Scientist: The target is the N-terminal Ras-GEF domain of human Rap guanine nucleotide exchange factor 2: KGHIVIKGTSERLTMHLVEEHSVVDPTFIEDFLLTYRTFLSSPMEVGKKLLEWFNDPSLRDKVTRVVLLWVNNHFNDFEGDPAMTRFLEEFENNLEREKMGGHLRLLNIACAAK

The starting binder is an antibody Fv, numbered sequentially along each chain: VH: QVQLVQSGAEVKKPGASVKVSCKASGYTFTGNYIHWVRQAPGQGLEWMGRILPYDGYTKYAPRLQDRVTMTRDTSTSTVYMELSSLRSEDTAVYYCARQKNFFEIDYWGQGTTVTVSS VL: DVVMTQSPLSLPVTLGQPASISCKSSQSDENPYLRFLIHWFQQRPGQSPRRLIYKGSNRASGVPDRFSGSGSGTDFTLKISRVEAEDVGVYYCMQGTMRPWTFGQGTRLEIK

The predicted pose of the binder on its target:
Amino acid sequence: KGHIVIKGTSERLTMHLVEEHSVVDPTFIEDFLLTYRTFLSSPMEVGKKLLEWFNDPSLRDKVTRVVLLWVNNHFNDFEGDPAMTRFLEEFENNLEREKMGGHLRLLNIACAAK
Amino acid sequence: QVQLVQSGAEVKKPGASVKVSCKASGYTFTGNYIHWVRQAPGQGLEWMGRILPYDGYTKYAPRLQDRVTMTRDTSTSTVYMELSSLRSEDTAVYYCARQKNFFEIDYWGQGTTVTVSS
Amino acid sequence: DVVMTQSPLSLPVTLGQPASISCKSSQSDENPYLRFLIHWFQQRPGQSPRRLIYKGSNRASGVPDRFSGSGSGTDFTLKISRVEAEDVGVYYCMQGTMRPWTFGQGTRLEIK
């Protein structure tokens, strides 16, 4: 109940984060963030794809929303993990490069609030 | 129990380079950024940059990025800050400082005085 | 660069009296949670800075409850309810909202 993509390749499930039809399942991003560890070995596997997809302007806003949701609702994935600390640094660099200062401040606030 | 112990005072001539060390103990070295901040005599604090010892990634203040290099040695839990092409205005006390959480500096080293004089 | 402007720069205070230090950000963002990215440090004479207030209002370990931080938007305040001799030093605010991270100019607190 409430899941549209339960079974599939880890690559396909991860790609679903940025597909247009994710609007059709508004809970998919949250469900993915709750469950991805059952089919991916580390949060950095998700992080690498998000960094790659950020470079595509058509995906950038969705990617940024995913990262904000991840920090806001699943911060334990970042705590005590230096690889994920490095991921956030690189994502902040990306936001800065693309002159997305408003999103950068939101991300910094979300991290600081934890 | 967190400790950051810095190398001793240095006297340098203009045009030289200086390399200051900061040895960390009491926590998992690779997990936290180390920042460098300097303070010229009678002046305030100036952020120079930070390094993540996990992979050596650095971010420098734009004003200094052409002259500053930060490195680390994970086998000795030590970070280094090197400032090249020294000028008299680089005379300062140089501090290393640990970032505990995102955006939160909690422990500072004792400081290293660098004097640049002809 | 985000400029943090402290006032006053010199603050002579009578023992036992309150002290208040202002820190204003050059950013015009009115997000009420920006205070989470504002920190205060104390530097006693001849010593390294030490963490005093982090994330706008949280006291660091070992900091007496006479110290408090507050603020929102672009205006932040450090208050000392009753100044003691050990409070002499320079107080700095720092912003982590944008890189490079920047400090205020410092406020020198002295006993009259």

Where do they meet?

Colleague: On a mostly helical surface. I'll prefix binder residues with VH or VL and leave target residues bare. The VH loops cover P82 through E96, and VH F102 lies against hydrophobic F75, L88 and C111. The VL loops gather around R105, N108, I109 and A112, while VL R99 pairs with acidic E89 and E92. All structures and binding outcomes here are predictions, with no experiment behind them.

Scientist: Would VH G31N/F103H tighten or loosen the grip on the target?

Colleague: Tighten it, by prediction, so this becomes the running best. In CDR-H1, asparagine rests on P82, which glycine only grazes. In CDR-H3, histidine keeps phenylalanine's contact with C111, adds N108 and A112, and hydrogen-bonds to the N108 backbone. A polar ring plausibly suits this partly polar spot, though either mutation could supply the gain.

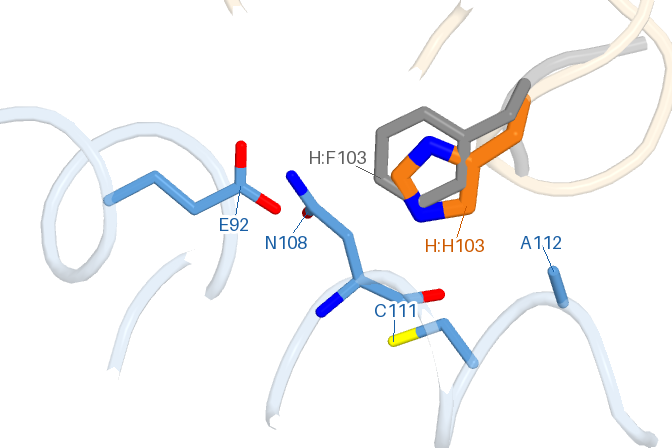
VH F103H near E92, N108, C111 and A112, with the old side chain gray, the new one orange and target residues blue. In every panel, a dashed line is a polar contact in that particular model; a bond that most other predictions lack is treated as absent in the text.

Scientist: Suppose VH L52W/VL R99Q were introduced. What would happen to binding?

Colleague: It would probably weaken greatly. VH L52 sits against T85 and R86, where tryptophan may be too bulky. Glutamine lacks the charge behind VL R99's salt bridges to E89 and E92. No reliable pose emerges, so both explanations are conjecture.

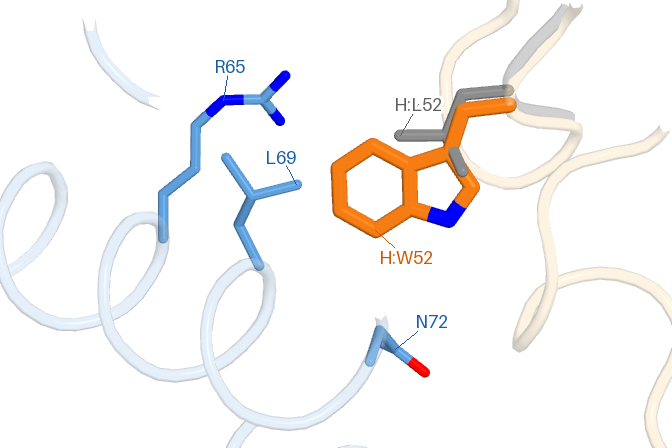
VH L52W with target R65, L69 and N72, the old binder superimposed on the new pose.

Scientist: Does VL D29W/R99Y make this binder stickier?

Colleague: No, it is predicted to be far less sticky. In the running best, VL D29 in CDR-L1 pairs with R105, and VL R99 in CDR-L3 with E89 and E92. Large neutral rings could both sacrifice that attraction and crowd the interface, but their placement is too uncertain to tell.

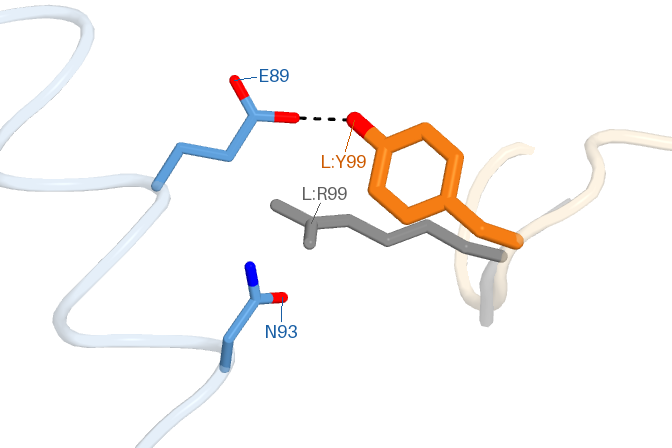
VL R99Y with target E89 and N93, the old binder superimposed on the new pose.

Scientist: Does VL Y33G/W101L give better affinity than the running best has?

Colleague: No, predicted affinity is about equal, and neither mutation is kept. Glycine gives up most of VL Y33's packing on I109, while VL position 101 has no persistent target contact with either side chain. Elsewhere, VH H103 gains a hydrogen bond to E92 and VL F36 leaves A113. Both replaced rings seem dispensable, unless opposing effects cancel.

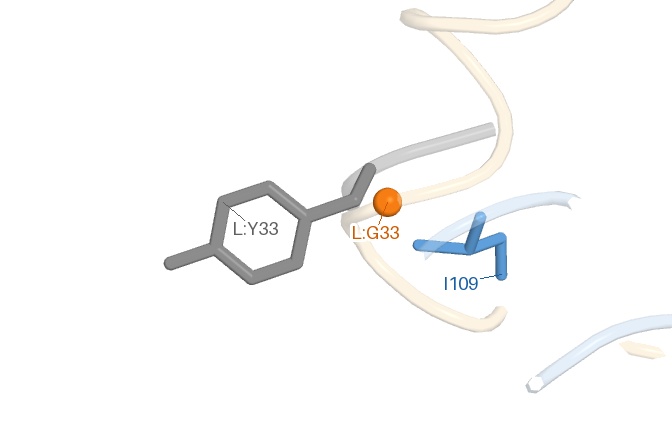
VL Y33G beside target I109.

Scientist: If VH H103L/VL R99I went in, would the complex be more or less stable?

Colleague: Much less stable, in the model. Leucine cannot reproduce VH H103's hydrogen bond to the N108 backbone, and isoleucine cannot reproduce VL R99's salt bridges or its hydrogen bond to N93. Leaving those polar groups unpartnered may be costly, but there is no trustworthy pose to check.

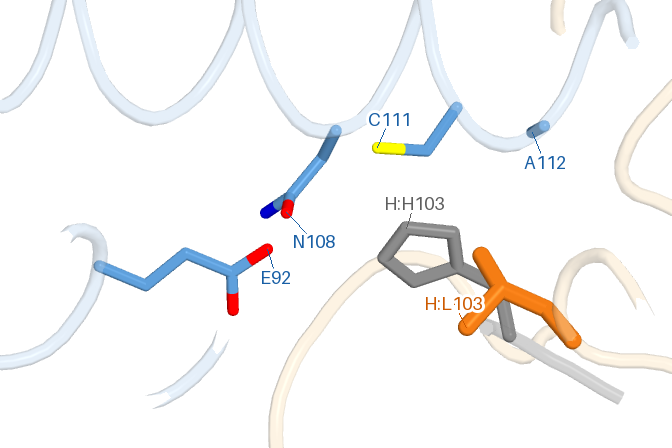
VH H103L among target E92, N108, C111 and A112.

Scientist: Would VL F36L/R99G tighten or loosen the grip?

Colleague: Loosen it, the prediction says. Leucine in CDR-L1 keeps phenylalanine's contact with A113 and also reaches A112. Glycine trades arginine's salt bridges for a backbone hydrogen bond to E92, and VL D29 loses its salt bridge to R105. Lost charge pairing or a floppier CDR-L3 could be responsible.

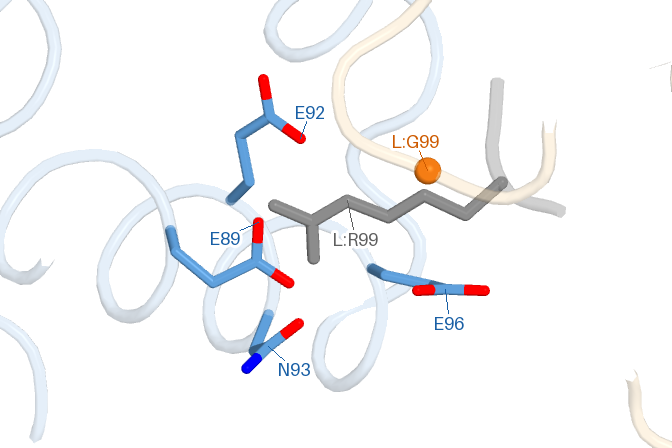
VL R99G facing target E89, E92, N93 and E96.

Scientist: Does VH Y33L/VL G96A make the binder stickier?

Colleague: Yes, stickier as modelled, and both mutations join the running best. Leucine still packs on E89 but gives up tyrosine's hydrogen bond to it and the contact with T85. Alanine, like glycine, only brushes N108, and VH Y57 picks up E90. These contacts don't readily explain the gain; alanine might steady its loop.

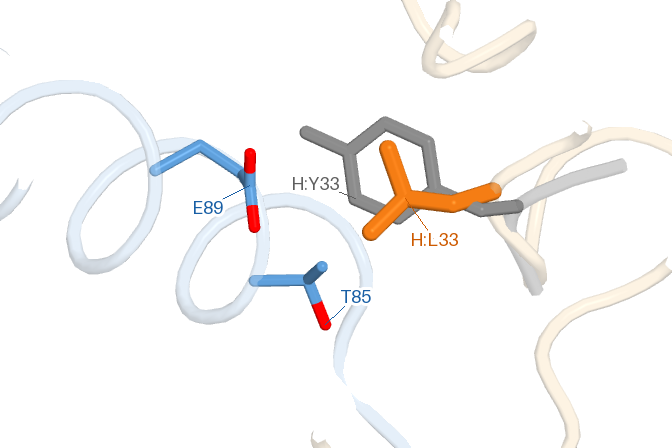
VH Y33L beside target T85 and E89.

Scientist: Does VL L34V/F36L give better affinity than that running best?

Colleague: No, expected affinity is about equal, so the pair is set aside. Valine packs on I109 as VL L34 does, while the leucine replacing VL F36 slips away from A112 and A113. VL T97 gains contact with I109 and A112, perhaps offsetting that loss and the hydrogen bonds lost by VH Y57 and VH H103.

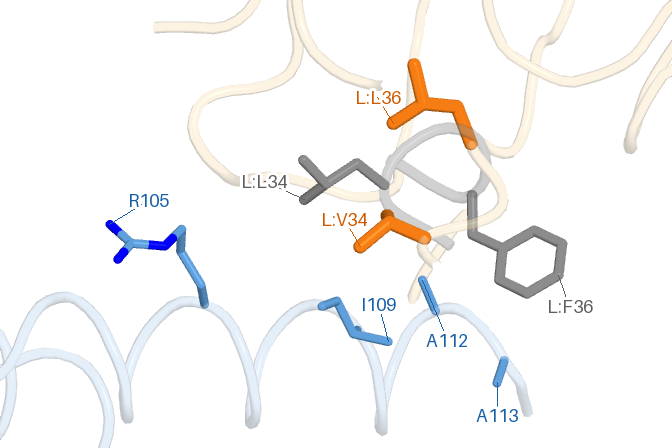
VL L34V/F36L with target R105, I109, A112 and A113.

Scientist: With VH Y57T/VL L37F, would the complex be more or less stable?

Colleague: Far less stable, by prediction. VH Y57 in CDR-H2 spans R86, E89 and E90 and hydrogen-bonds to N93, a reach threonine lacks. VL L37 fits against N108, I109 and A112, where phenylalanine may be too large. The variant has no dependable pose, so the cause stays open.

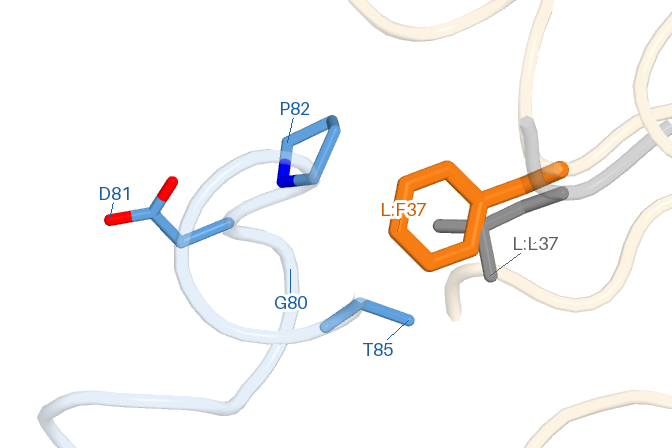
VL L37F with target G80, D81, P82 and T85, the old binder superimposed on the new pose.

Scientist: Would VL L34V/R99S tighten or loosen the grip?

Colleague: Tighten it, as computed, and both mutations are carried forward. Valine now only skims R105 and I109. Serine gives up the salt bridges to E89 and E92 and the hydrogen bond to N93, which VH K59 takes over. So VL R99 is not essential, despite the earlier losses when it is replaced alongside other residues. Serine may leave room for neighbouring side chains without glycine's flexibility, but contacts alone don't explain the improvement.

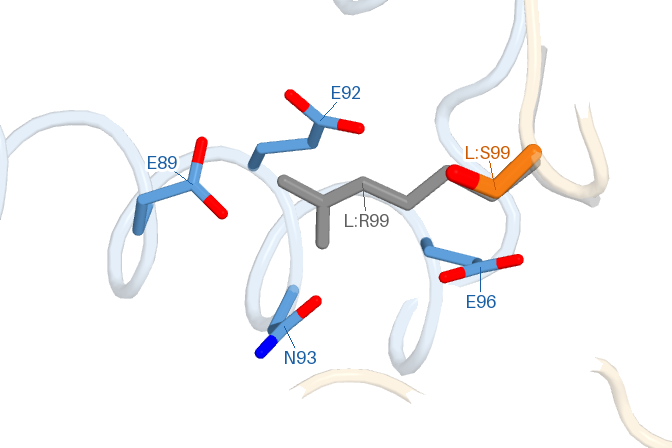
VL R99S facing target E89, E92, N93 and E96.

Scientist: Suppose VL A96L/T97S were introduced. What would happen to binding?

Colleague: Probably little change at all, and the running best stands. Leucine hardly reaches N108, just like alanine. Serine adds contact with R105 and keeps threonine's hydrogen bond to N108. That bond comes from the binder's backbone, which may be why the side chain can vary.

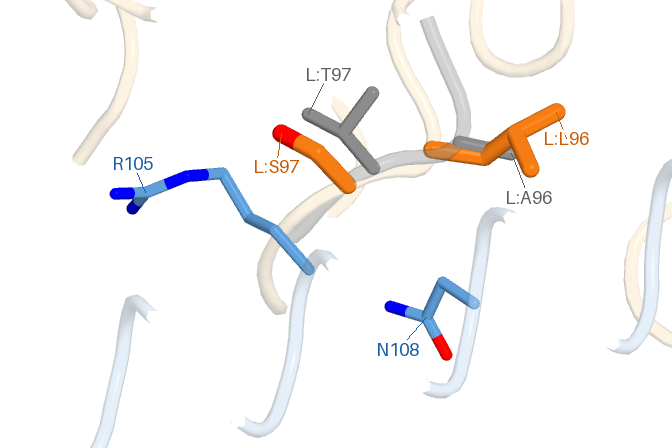
VL A96L/T97S beside target R105 and N108.

Scientist: Does VH L33Y/H103F make the binder stickier?

Colleague: No, less sticky in the prediction. Both mutations restore starting residues. Tyrosine regains T85 and its hydrogen bond to E89, while phenylalanine packs on N108, C111 and A112 without histidine's hydrogen bond. VH R50 also loses its salt bridge to E92. This suggests that VH L33, VH H103 or both contribute, and that broader packing at these positions need not be better.

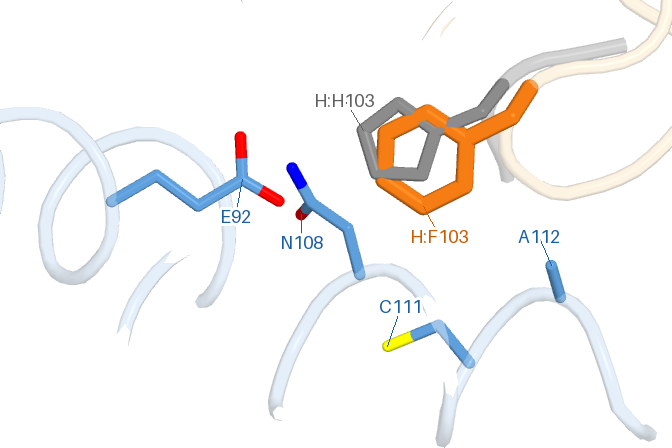
VH H103F among target E92, N108, C111 and A112.

Scientist: Does VH Y57E/F102V give better affinity than the running best has?

Colleague: No, much poorer predicted affinity. VH F102 nestles against F75, F78, L88 and C111, a hydrophobic patch that valine probably cannot fill. Glutamate replaces VH Y57's broad ring with a negative charge near E89 and E90. Either could hurt, and the new pose is too uncertain to separate them.

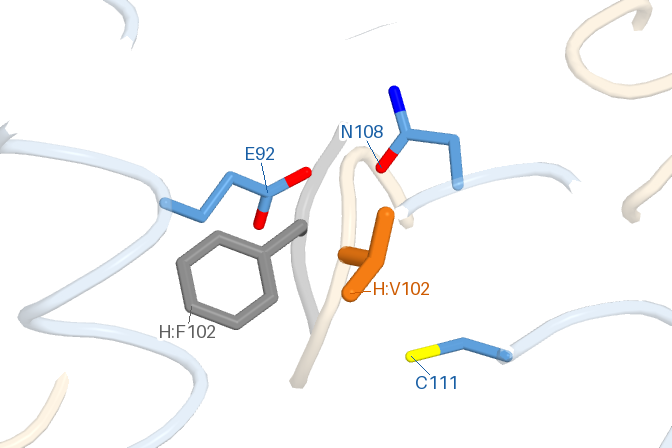
VH F102V with target E92, N108 and C111, the old binder superimposed on the new pose.

Scientist: If VL Y33V/F36W went in, would the complex be more or less stable?

Colleague: Slightly less stable, as modelled. Valine packs on I109, which VL Y33 only grazes in the running best, but tryptophan fails to hold phenylalanine's place on A112 and A113. VL D29 loses R105, and VH F102 exchanges F75 for E92, N108 and A112. The larger ring may nudge the interface out of position.

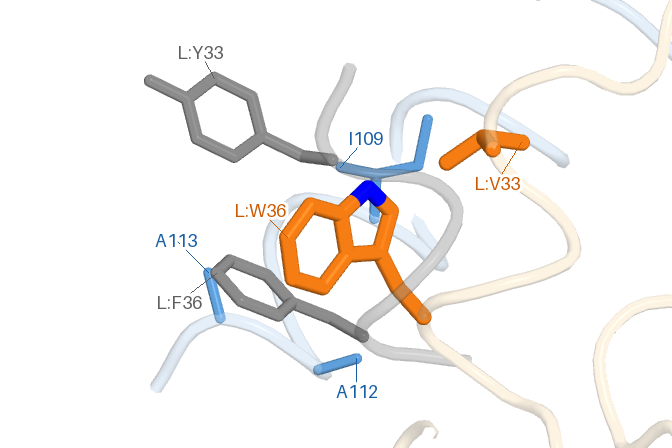
VL Y33V/F36W with target I109, A112 and A113.

Scientist: Would VH Y57E/VL Q27D tighten or loosen the grip?

Colleague: Loosen it greatly, by prediction, even though glutamate forms a salt bridge with R86 and aspartate adds one to glutamine's packing on R105. Gone are tyrosine's contacts with E89, E90 and N93, along with VH N31's contact with P82 and VH R50's pairing with E92. Every variant replacing VH Y57 fares far worse, which points to that ring, although it never changes alone.

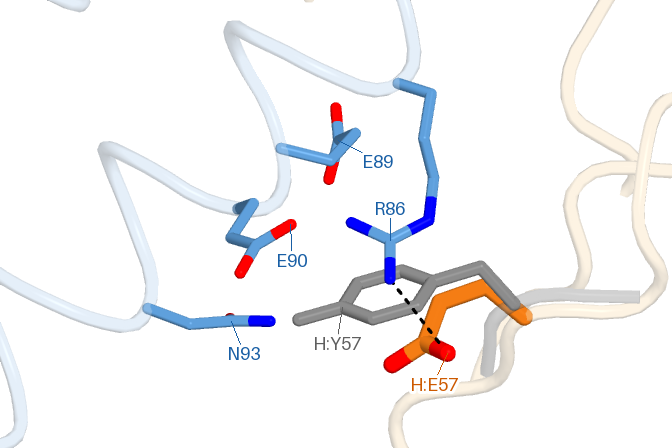
VH Y57E with target R86, E89, E90 and N93.

Scientist: Which design ranks highest overall?

Colleague: The one carrying VH G31N/Y33L/F103H and VL L34V/G96A/R99S, with a confidently modelled interface and far better predicted binding than the start: VH: QVQLVQSGAEVKKPGASVKVSCKASGYTFTNNLIHWVRQAPGQGLEWMGRILPYDGYTKYAPRLQDRVTMTRDTSTSTVYMELSSLRSEDTAVYYCARQKNFHEIDYWGQGTTVTVSS VL: DVVMTQSPLSLPVTLGQPASISCKSSQSDENPYVRFLIHWFQQRPGQSPRRLIYKGSNRASGVPDRFSGSGSGTDFTLKISRVEAEDVGVYYCMQATMSPWTFGQGTRLEIK

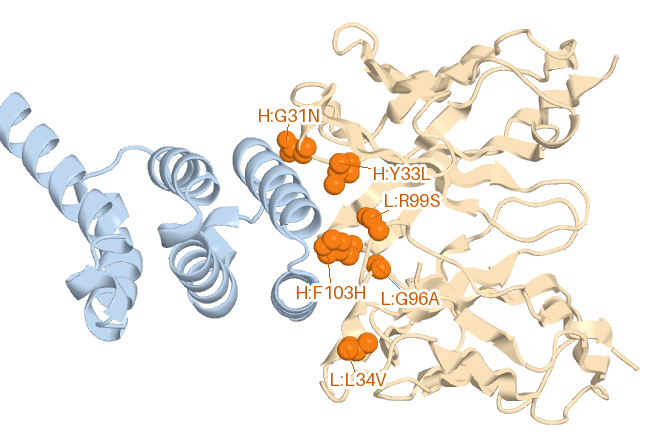
The whole final complex, with the target pale blue, the binder pale orange and side chains that differ from the start as orange spheres.

Scientist: So what does this target want from a binder?

Colleague: The predictions favor aromatic anchors: VH F102 on the hydrophobic patch and VH Y57 along the helix from R86 to N93. Complementary charges surround them, with VH R50 at E89 and E92, VH K59 at E96, VH D55 at R86 and VL D29 at R105. N108 takes hydrogen bonds from VH H103 and the VL T97 backbone. The favored design also has asparagine at VH 31, leucine at VH 33, and compact residues at VL 34, 96 and 99, though paired mutations leave individual credit uncertain.

VL positions 33, 96 and 101 appear tolerant. The predictions argue against shrinking the anchors, putting large rings in place of VH L52, VL D29 or VL L37, or making VH 103 purely hydrophobic. They also caution against judging by salt bridges alone, since one variant sheds some and improves while another forms new ones and falls far behind.